# Tuning a nanobody against a HicB-like antitoxin

The target is a HicB-like antitoxin domain-containing protein from Alphaproteobacteria, and the binder is a 124-residue nanobody.

Target sequence: MKRRYPAIIDREGAVFGIHFPDFPGCVSVGSSVEEAIDNGAEALSGHIALMTADRDPLPAATPLERIERDPEIDIVLATLVEVVVPGPVKRINVTLDESLIEEIDAVAKNRSGFLANAARAALGRHRKEA

Starting nanobody: DVQLVESGGGLVHPGGSLRLSCAASGRTSSILVMGWFRQAPGKDREFVAAIMWRGGRTYYADSVQGRFTISRDNDKNSVYLQMNSLKPEDTAVYYCAAMKEGFNVYIPGAYDYWGRGTQVTVSS

Here is the predicted structure of the unmutated complex.
Amino acid sequence: MKRRYPAIIDREGAVFGIHFPDFPGCVSVGSSVEEAIDNGAEALSGHIALMTADRDPLPAATPLERIERDPEIDIVLATLVEVVVPGPVKRINVTLDESLIEEIDAVAKNRSGFLANAARAALGRHRKEA
Amino acid sequence: DVQLVESGGGLVHPGGSLRLSCAASGRTSSILVMGWFRQAPGKDREFVAAIMWRGGRTYYADSVQGRFTISRDNDKNSVYLQMNSLKPEDTAVYYCAAMKEGFNVYIPGAYDYWGRGTQVTVSS
């Protein structure tokens, strides 16, 4: 599932900073506005993944027109950043080769998490090749 | 590699002030955020303050807002924590930390490099 959250890009010395009003403390930087946005989306995705793992509810997105401006920040751009949010989960049963299961268990903290990540990666490669 | 060395800890009376310093060395060009965390005996490490290394935007824990001020000196690759109006509950080991990739400044796991810590004791 995809959601859009407002992001504020500011000039921070020789670089551009990005932060998310709905996710206090979530930050990144880039050498260009585009890089700051890309890096910010990655930071936000990681932050959302952590919240979801802790079962914390995600905040509603604040509309761009309601973002309060801090006059002490040299704002370059306020924009929307799209991120993928983990969807509802279902328990399923799968049958895998026993030696593969042992290999997964040897490197993964969570068997289900490992499999979910592998499936997303495979789906991503399939779409690009299609 | 980044190495972080804290200094300035000590014993102070309630209401007193201390200034902590953290000097960064090594490959400091990769630092995105510098932060201060603290750990009291028997408690988890907790966020105190952070500053964006290049832009200077600051973040504070609610418990220290208005009393502590974080600052940086780019020429000395150093970050400072001015602690005013100190209380007994501020007693802890204070750790300097550095983050090189974006995440969340409040989360200890986001920080890649840590100093060895400096003791701050607020007591009568």

The site centers on target residues P24 to V29, a loop running into a strand, flanked by a helix carrying G46, H47 and L50 and a patch around H19 and I73. The nanobody's CDR3 loop makes backbone hydrogen bonds to target G25 and V27 and rests against the helix. CDR1 covers target S28 and V29, while CDR2 reaches V15, H19, V27 and I73.

Numbering is sequential along each chain, with no antibody scheme applied. All structures here are predictions, and every ranking is computed from their interfaces rather than measured.

## Candidate 1

The first mutation is F to L at position 103, in CDR3. The phenylalanine lies against target G46, H47 and L50, and its backbone hydrogen-bonds to V27.

The candidate ranks better and becomes the parent sequence. Leucine keeps the same contacts, so they don't explain the gain, though a smaller hydrophobic group may fit the helix more comfortably.

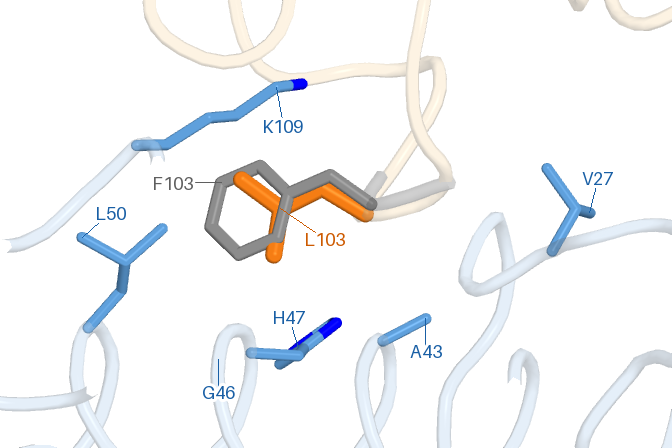
F to L at position 103, old side chain in gray and new in orange, with target V27, G46, H47 and L50 in blue. Each close-up shows one of several predicted models, with close polar atoms joined by dashes; the text follows the consensus of the predictions, so the two can differ.

## Candidate 2

G to Q at position 102 replaces a CDR3 glycine that grazes target V27, S28 and A43.

It ranks far worse. Glutamine packs against S28 and A43, but neighboring contacts rearrange, and binder L32 loses target S28 and V29. Making room for a side chain probably disturbs the fit.

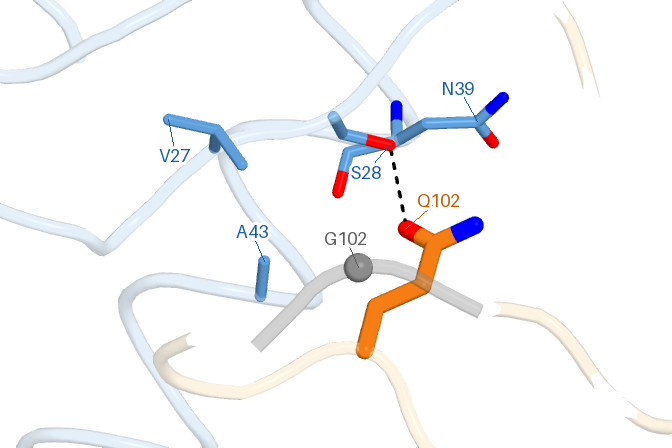
G to Q at position 102, beside target V27, S28, N39 and A43.

## Candidate 3

Four mutations arrive together: L to V at position 32, G to S at 55, Y to R at 106 and I to V at 107. On the target, the leucine contacts S28 and V29, the tyrosine covers P24 and G25, and the glycine and isoleucine skim E12 and L50, respectively.

The combination ranks far worse. No reliable binding pose emerges, and no single mutation can be blamed.

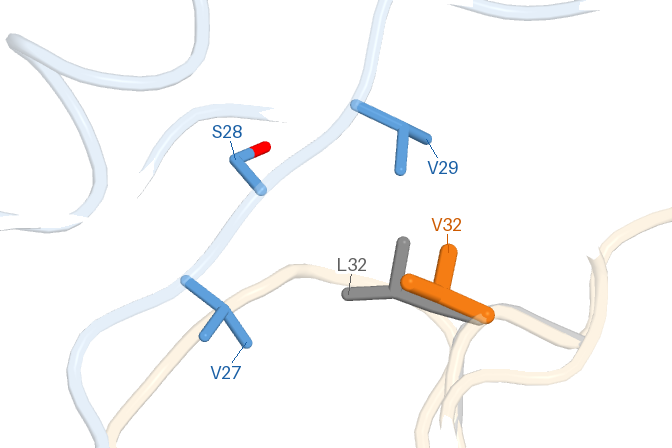
L to V at position 32, overlaid on the parent's pose near target V27, S28 and V29.

## Candidate 4

V to T at position 105 alters a CDR3 valine that touches target G25 and V27 and pairs with the G25 backbone.

This one ranks worse. Threonine retains the hydrogen bond and the V27 contact but loses the packing against G25. Its hydroxyl may suit this nonpolar spot less than a methyl does.

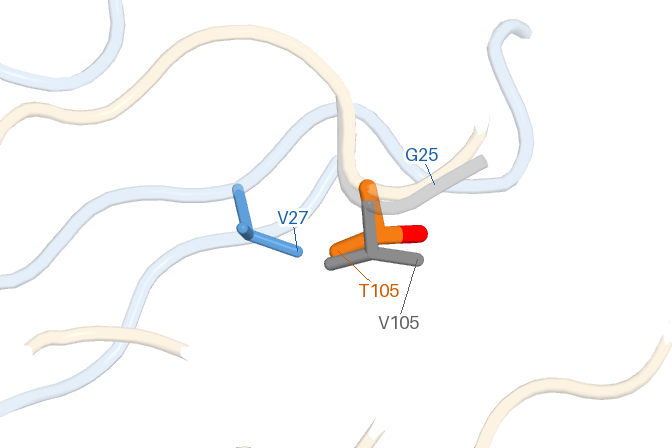
V to T at position 105, with target G25 and V27.

## Candidate 5

This candidate combines G to S at position 55, E to L at 101, G to R at 102 and Y to W at 106. The glycines touch the target lightly, the glutamate has no consistent partner, and the tyrosine rests on target P24 and G25.

It ranks far worse, with no dependable placement on the target. Crowding at 102 would echo candidate 2, but that change isn't isolated here.

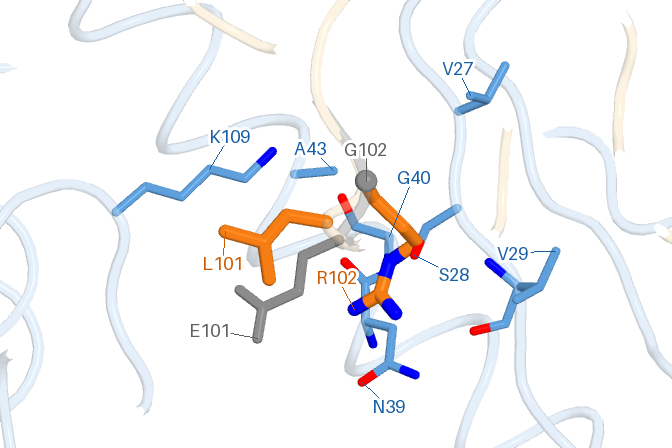
G to R at position 102 and E to L at 101, overlaid on the parent's pose near target V27, S28 and A43.

## Candidate 6

The mutations are V to A at position 33, E to L at 101, V to I at 105 and Y to R at 106. Binder V33 brushes target V27 and binder E101 makes no lasting contact, while the other two cover target P24, G25 and V27.

The result ranks far worse. Its pose is too uncertain for contacts to explain why.

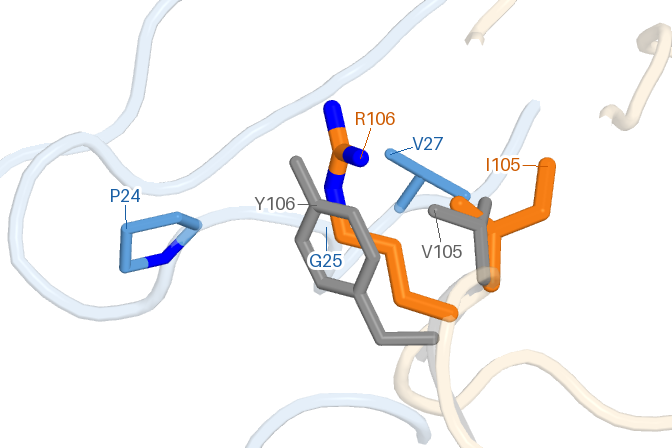
V to I at position 105 and Y to R at 106, with target P24, G25 and V27.

## Candidate 7

G to N at position 102 revisits the glycine lying close to target V27, S28 and A43.

Asparagine ranks far worse and leaves the pose unresolved. With two amides of different lengths faring badly, this position likely needs glycine's small size or backbone freedom.

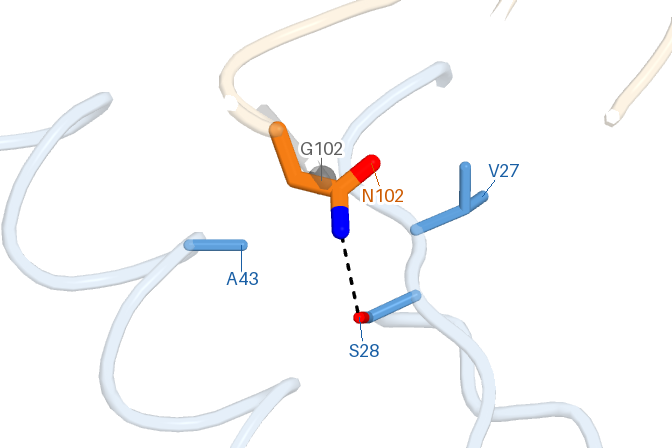
G to N at position 102, near target V27, S28 and A43.

## Candidate 8

In CDR2, R to N at position 57 replaces an arginine that hydrogen-bonds to target H19 and lies against H19 and I73.

The change ranks worse. Asparagine keeps only I73, and binder N104 loses contact with target C26. The shorter side chain probably cannot span the patch.

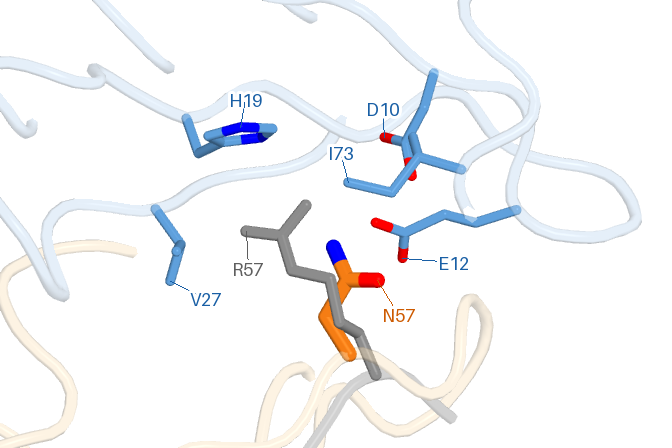
R to N at position 57, with target D10, E12, H19 and I73.

## Candidate 9

Y to I at position 106 swaps out the CDR3 ring resting on target P24 and G25.

It ranks far worse. Isoleucine finds no stable contact, although binder Y59 picks up target V27. A side chain that branches next to the backbone may be the wrong shape here.

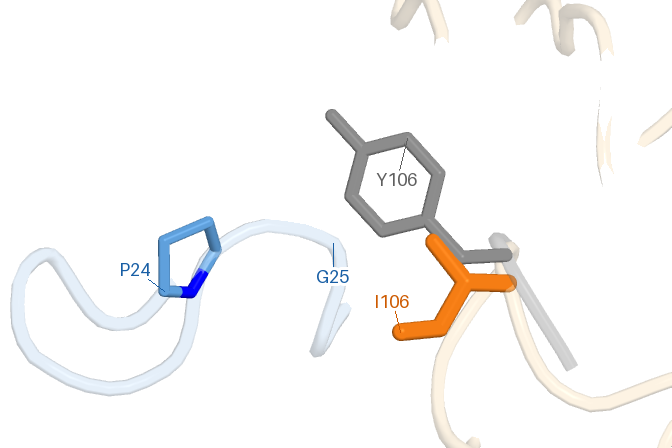
Y to I at position 106, beside target P24 and G25.

## Candidate 10

R to G at position 54 removes a CDR2 side chain that leans on target V15.

This ranks better and is carried into the parent sequence. The glycine only skims target E12 and G13, but neighboring binder G55 gains a backbone hydrogen bond to E12. Less bulk and more flexibility may let the loop settle against the strand.

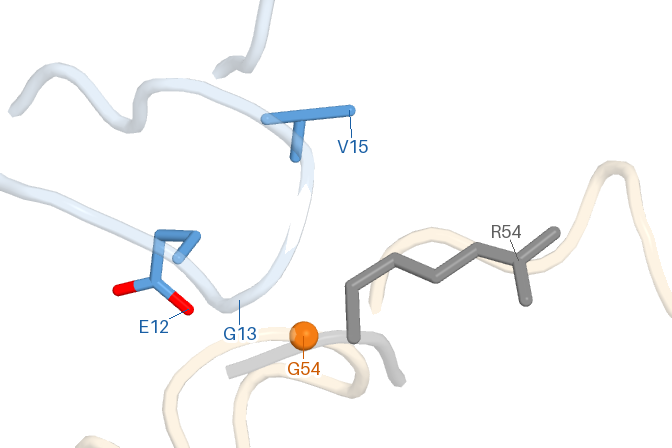
R to G at position 54, near target E12, G13 and V15.

## Candidate 11

R to S at position 57 shortens the residue lying across target H19 and I73.

Serine ranks worse. It hydrogen-bonds to target E12 but gives up both earlier partners. As with asparagine, reach seems to matter.

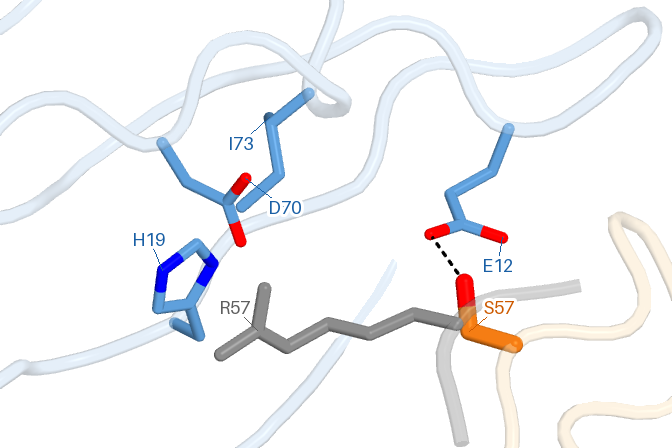
R to S at position 57, with target E12, H19, D70 and I73.

## Candidate 12

V to F at position 33 enlarges a CDR1 residue that just reaches target V27.

The candidate ranks worse. The ring contacts target V27, S28 and V29, but binder M52 shifts from V27 to V29, binder L32 loses S28, and binder G55 loses its bond to target E12. The added bulk apparently displaces its neighbors.

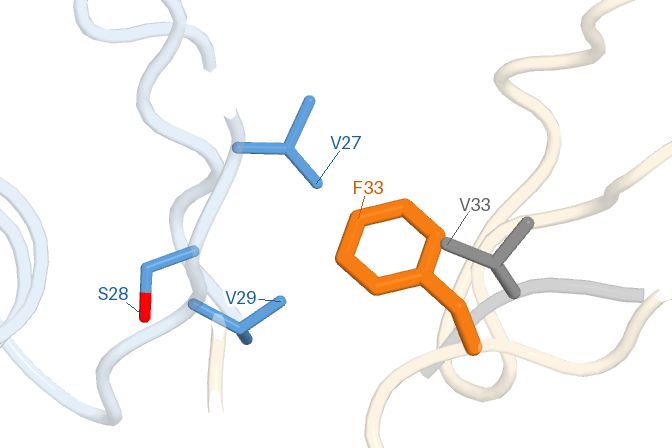
V to F at position 33, against target V27, S28 and V29.

## Candidate 13

This set is V to A at position 33, M to V at 52, R to K at 57 and Y to R at 106. On the target, the valine grazes V27, the methionine contacts E12 and V27, the arginine spans H19 and I73, and the tyrosine covers P24 and G25.

It ranks better, and all four mutations join the parent sequence. Binder K57 keeps the arginine's partners and adds a salt bridge to target D70. Binder V52 holds target V27, while binder A33 and R106 make little or no contact.

Elsewhere, binder G55 switches its backbone bond to target D10, binder Y59 gains target P24 and G25, and binder V105 loses target V27. The salt bridge plausibly helps, but the credit belongs to the set.

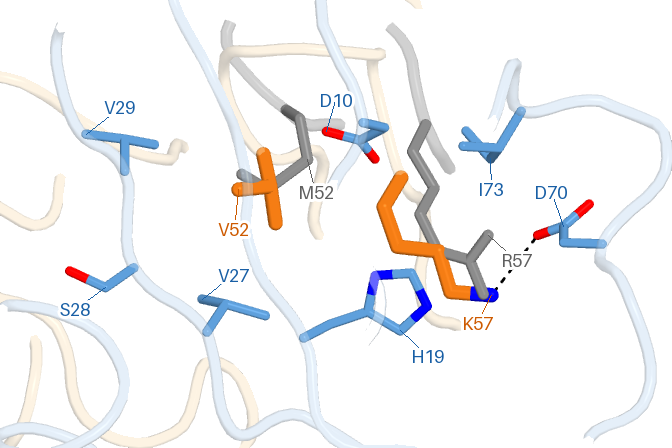
R to K at position 57 and M to V at 52, with target D10, H19, V27, D70 and I73.

## Candidate 14

R to M at position 106 replaces the new arginine, which lightly touches target P24 and G25.

The two designs rank about the same, so arginine stays. Methionine packs against P24 without a clear benefit, and the tie suggests that positive charge is dispensable here.

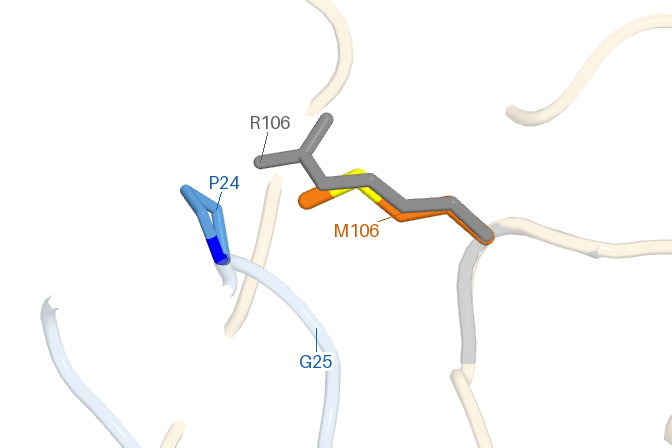
R to M at position 106, beside target P24 and G25.

## Candidate 15

G to N at position 55 changes the CDR2 glycine whose backbone bonds to target D10.

It ranks far worse, even though asparagine both hydrogen-bonds to D10 and packs against it. The contacts don't account for the drop. Perhaps the loop needs a conformation that glycine adopts more easily.

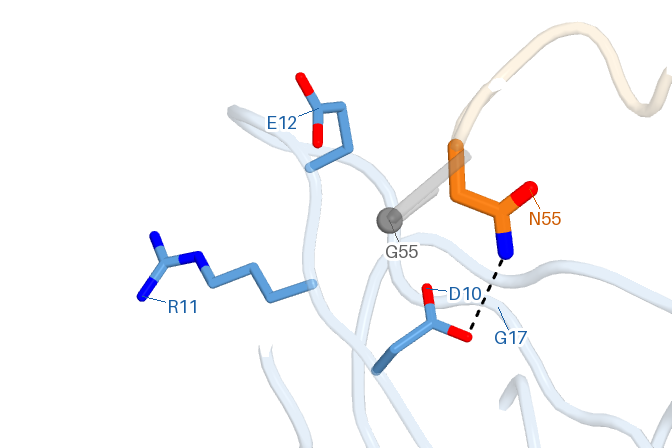
G to N at position 55, with target D10, R11, E12 and G17.

## Candidate 16

Here the mutations are G to A at position 56, G to D at 102, G to L at 109 and A to N at 110. The first glycine brushes target I73, the second skims V27, S28 and A43, and the other two residues lack regular target contacts.

The set ranks far worse and yields no trustworthy pose. Position 102 is again a suspect, though the other changes may contribute.

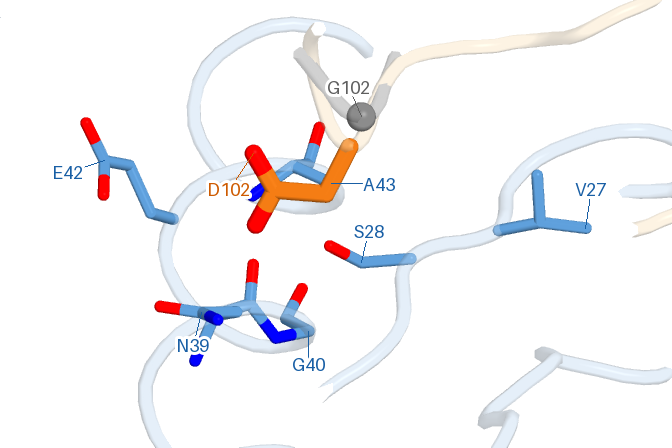
G to D at position 102, overlaid on the parent's pose near target V27, S28, E42 and A43.

## Candidate 17

L to F at position 32 replaces a CDR1 leucine sitting against target V29.

Phenylalanine ranks far worse. It spreads across target V27, S28 and V29, while CDR2 loses contacts with target V27, D10 and H19. As at position 33, a ring seems to pry the adjacent loop away.

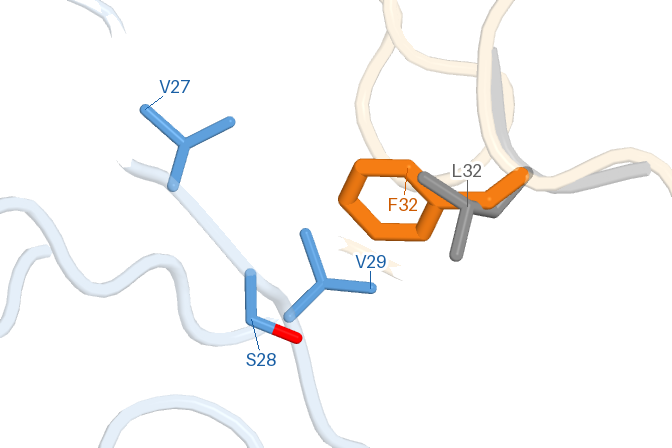
L to F at position 32, with the old binder overlaid on the new pose near target V27, S28 and V29.

## What this target wants

Candidate 13 is the best design overall, ranking far better than the start with a confidently predicted interface. Its mutations leave the binder with A33, V52, G54, K57, L103 and R106.

Final sequence: DVQLVESGGGLVHPGGSLRLSCAASGRTSSILAMGWFRQAPGKDREFVAAIVWGGGKTYYADSVQGRFTISRDNDKNSVYLQMNSLKPEDTAVYYCAAMKEGLNVRIPGAYDYWGRGTQVTVSS

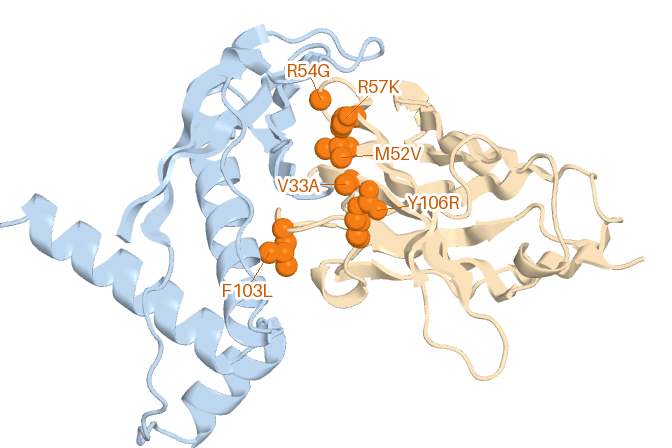
The final complex, with the target pale blue, the binder pale orange and side chains that differ from the start as orange spheres.

The predictions favor a CDR3 whose backbone pairs with target V27 and G25 through positions 103 and 105. They prefer leucine to phenylalanine at 103, against the helix, and valine to threonine at 105. Between them, binder N104, never varied, hydrogen-bonds to target P24 and H47.

In CDR2, they favor glycines at 54 and 55 and a long, positive side chain at 57, where lysine reaches target H19, I73 and D70. Moderately sized hydrophobic residues at 32 and 52 cover target V29 and V27. Binder Y59 adds packing and framework N74 bonds to target E12, though neither is tested.

The predictions disfavor replacing glycine at 102, short polar residues at 57, isoleucine at 106 and phenylalanine at 32 or 33. Extra contact at one position appears to be a poor trade when it unseats a neighboring loop.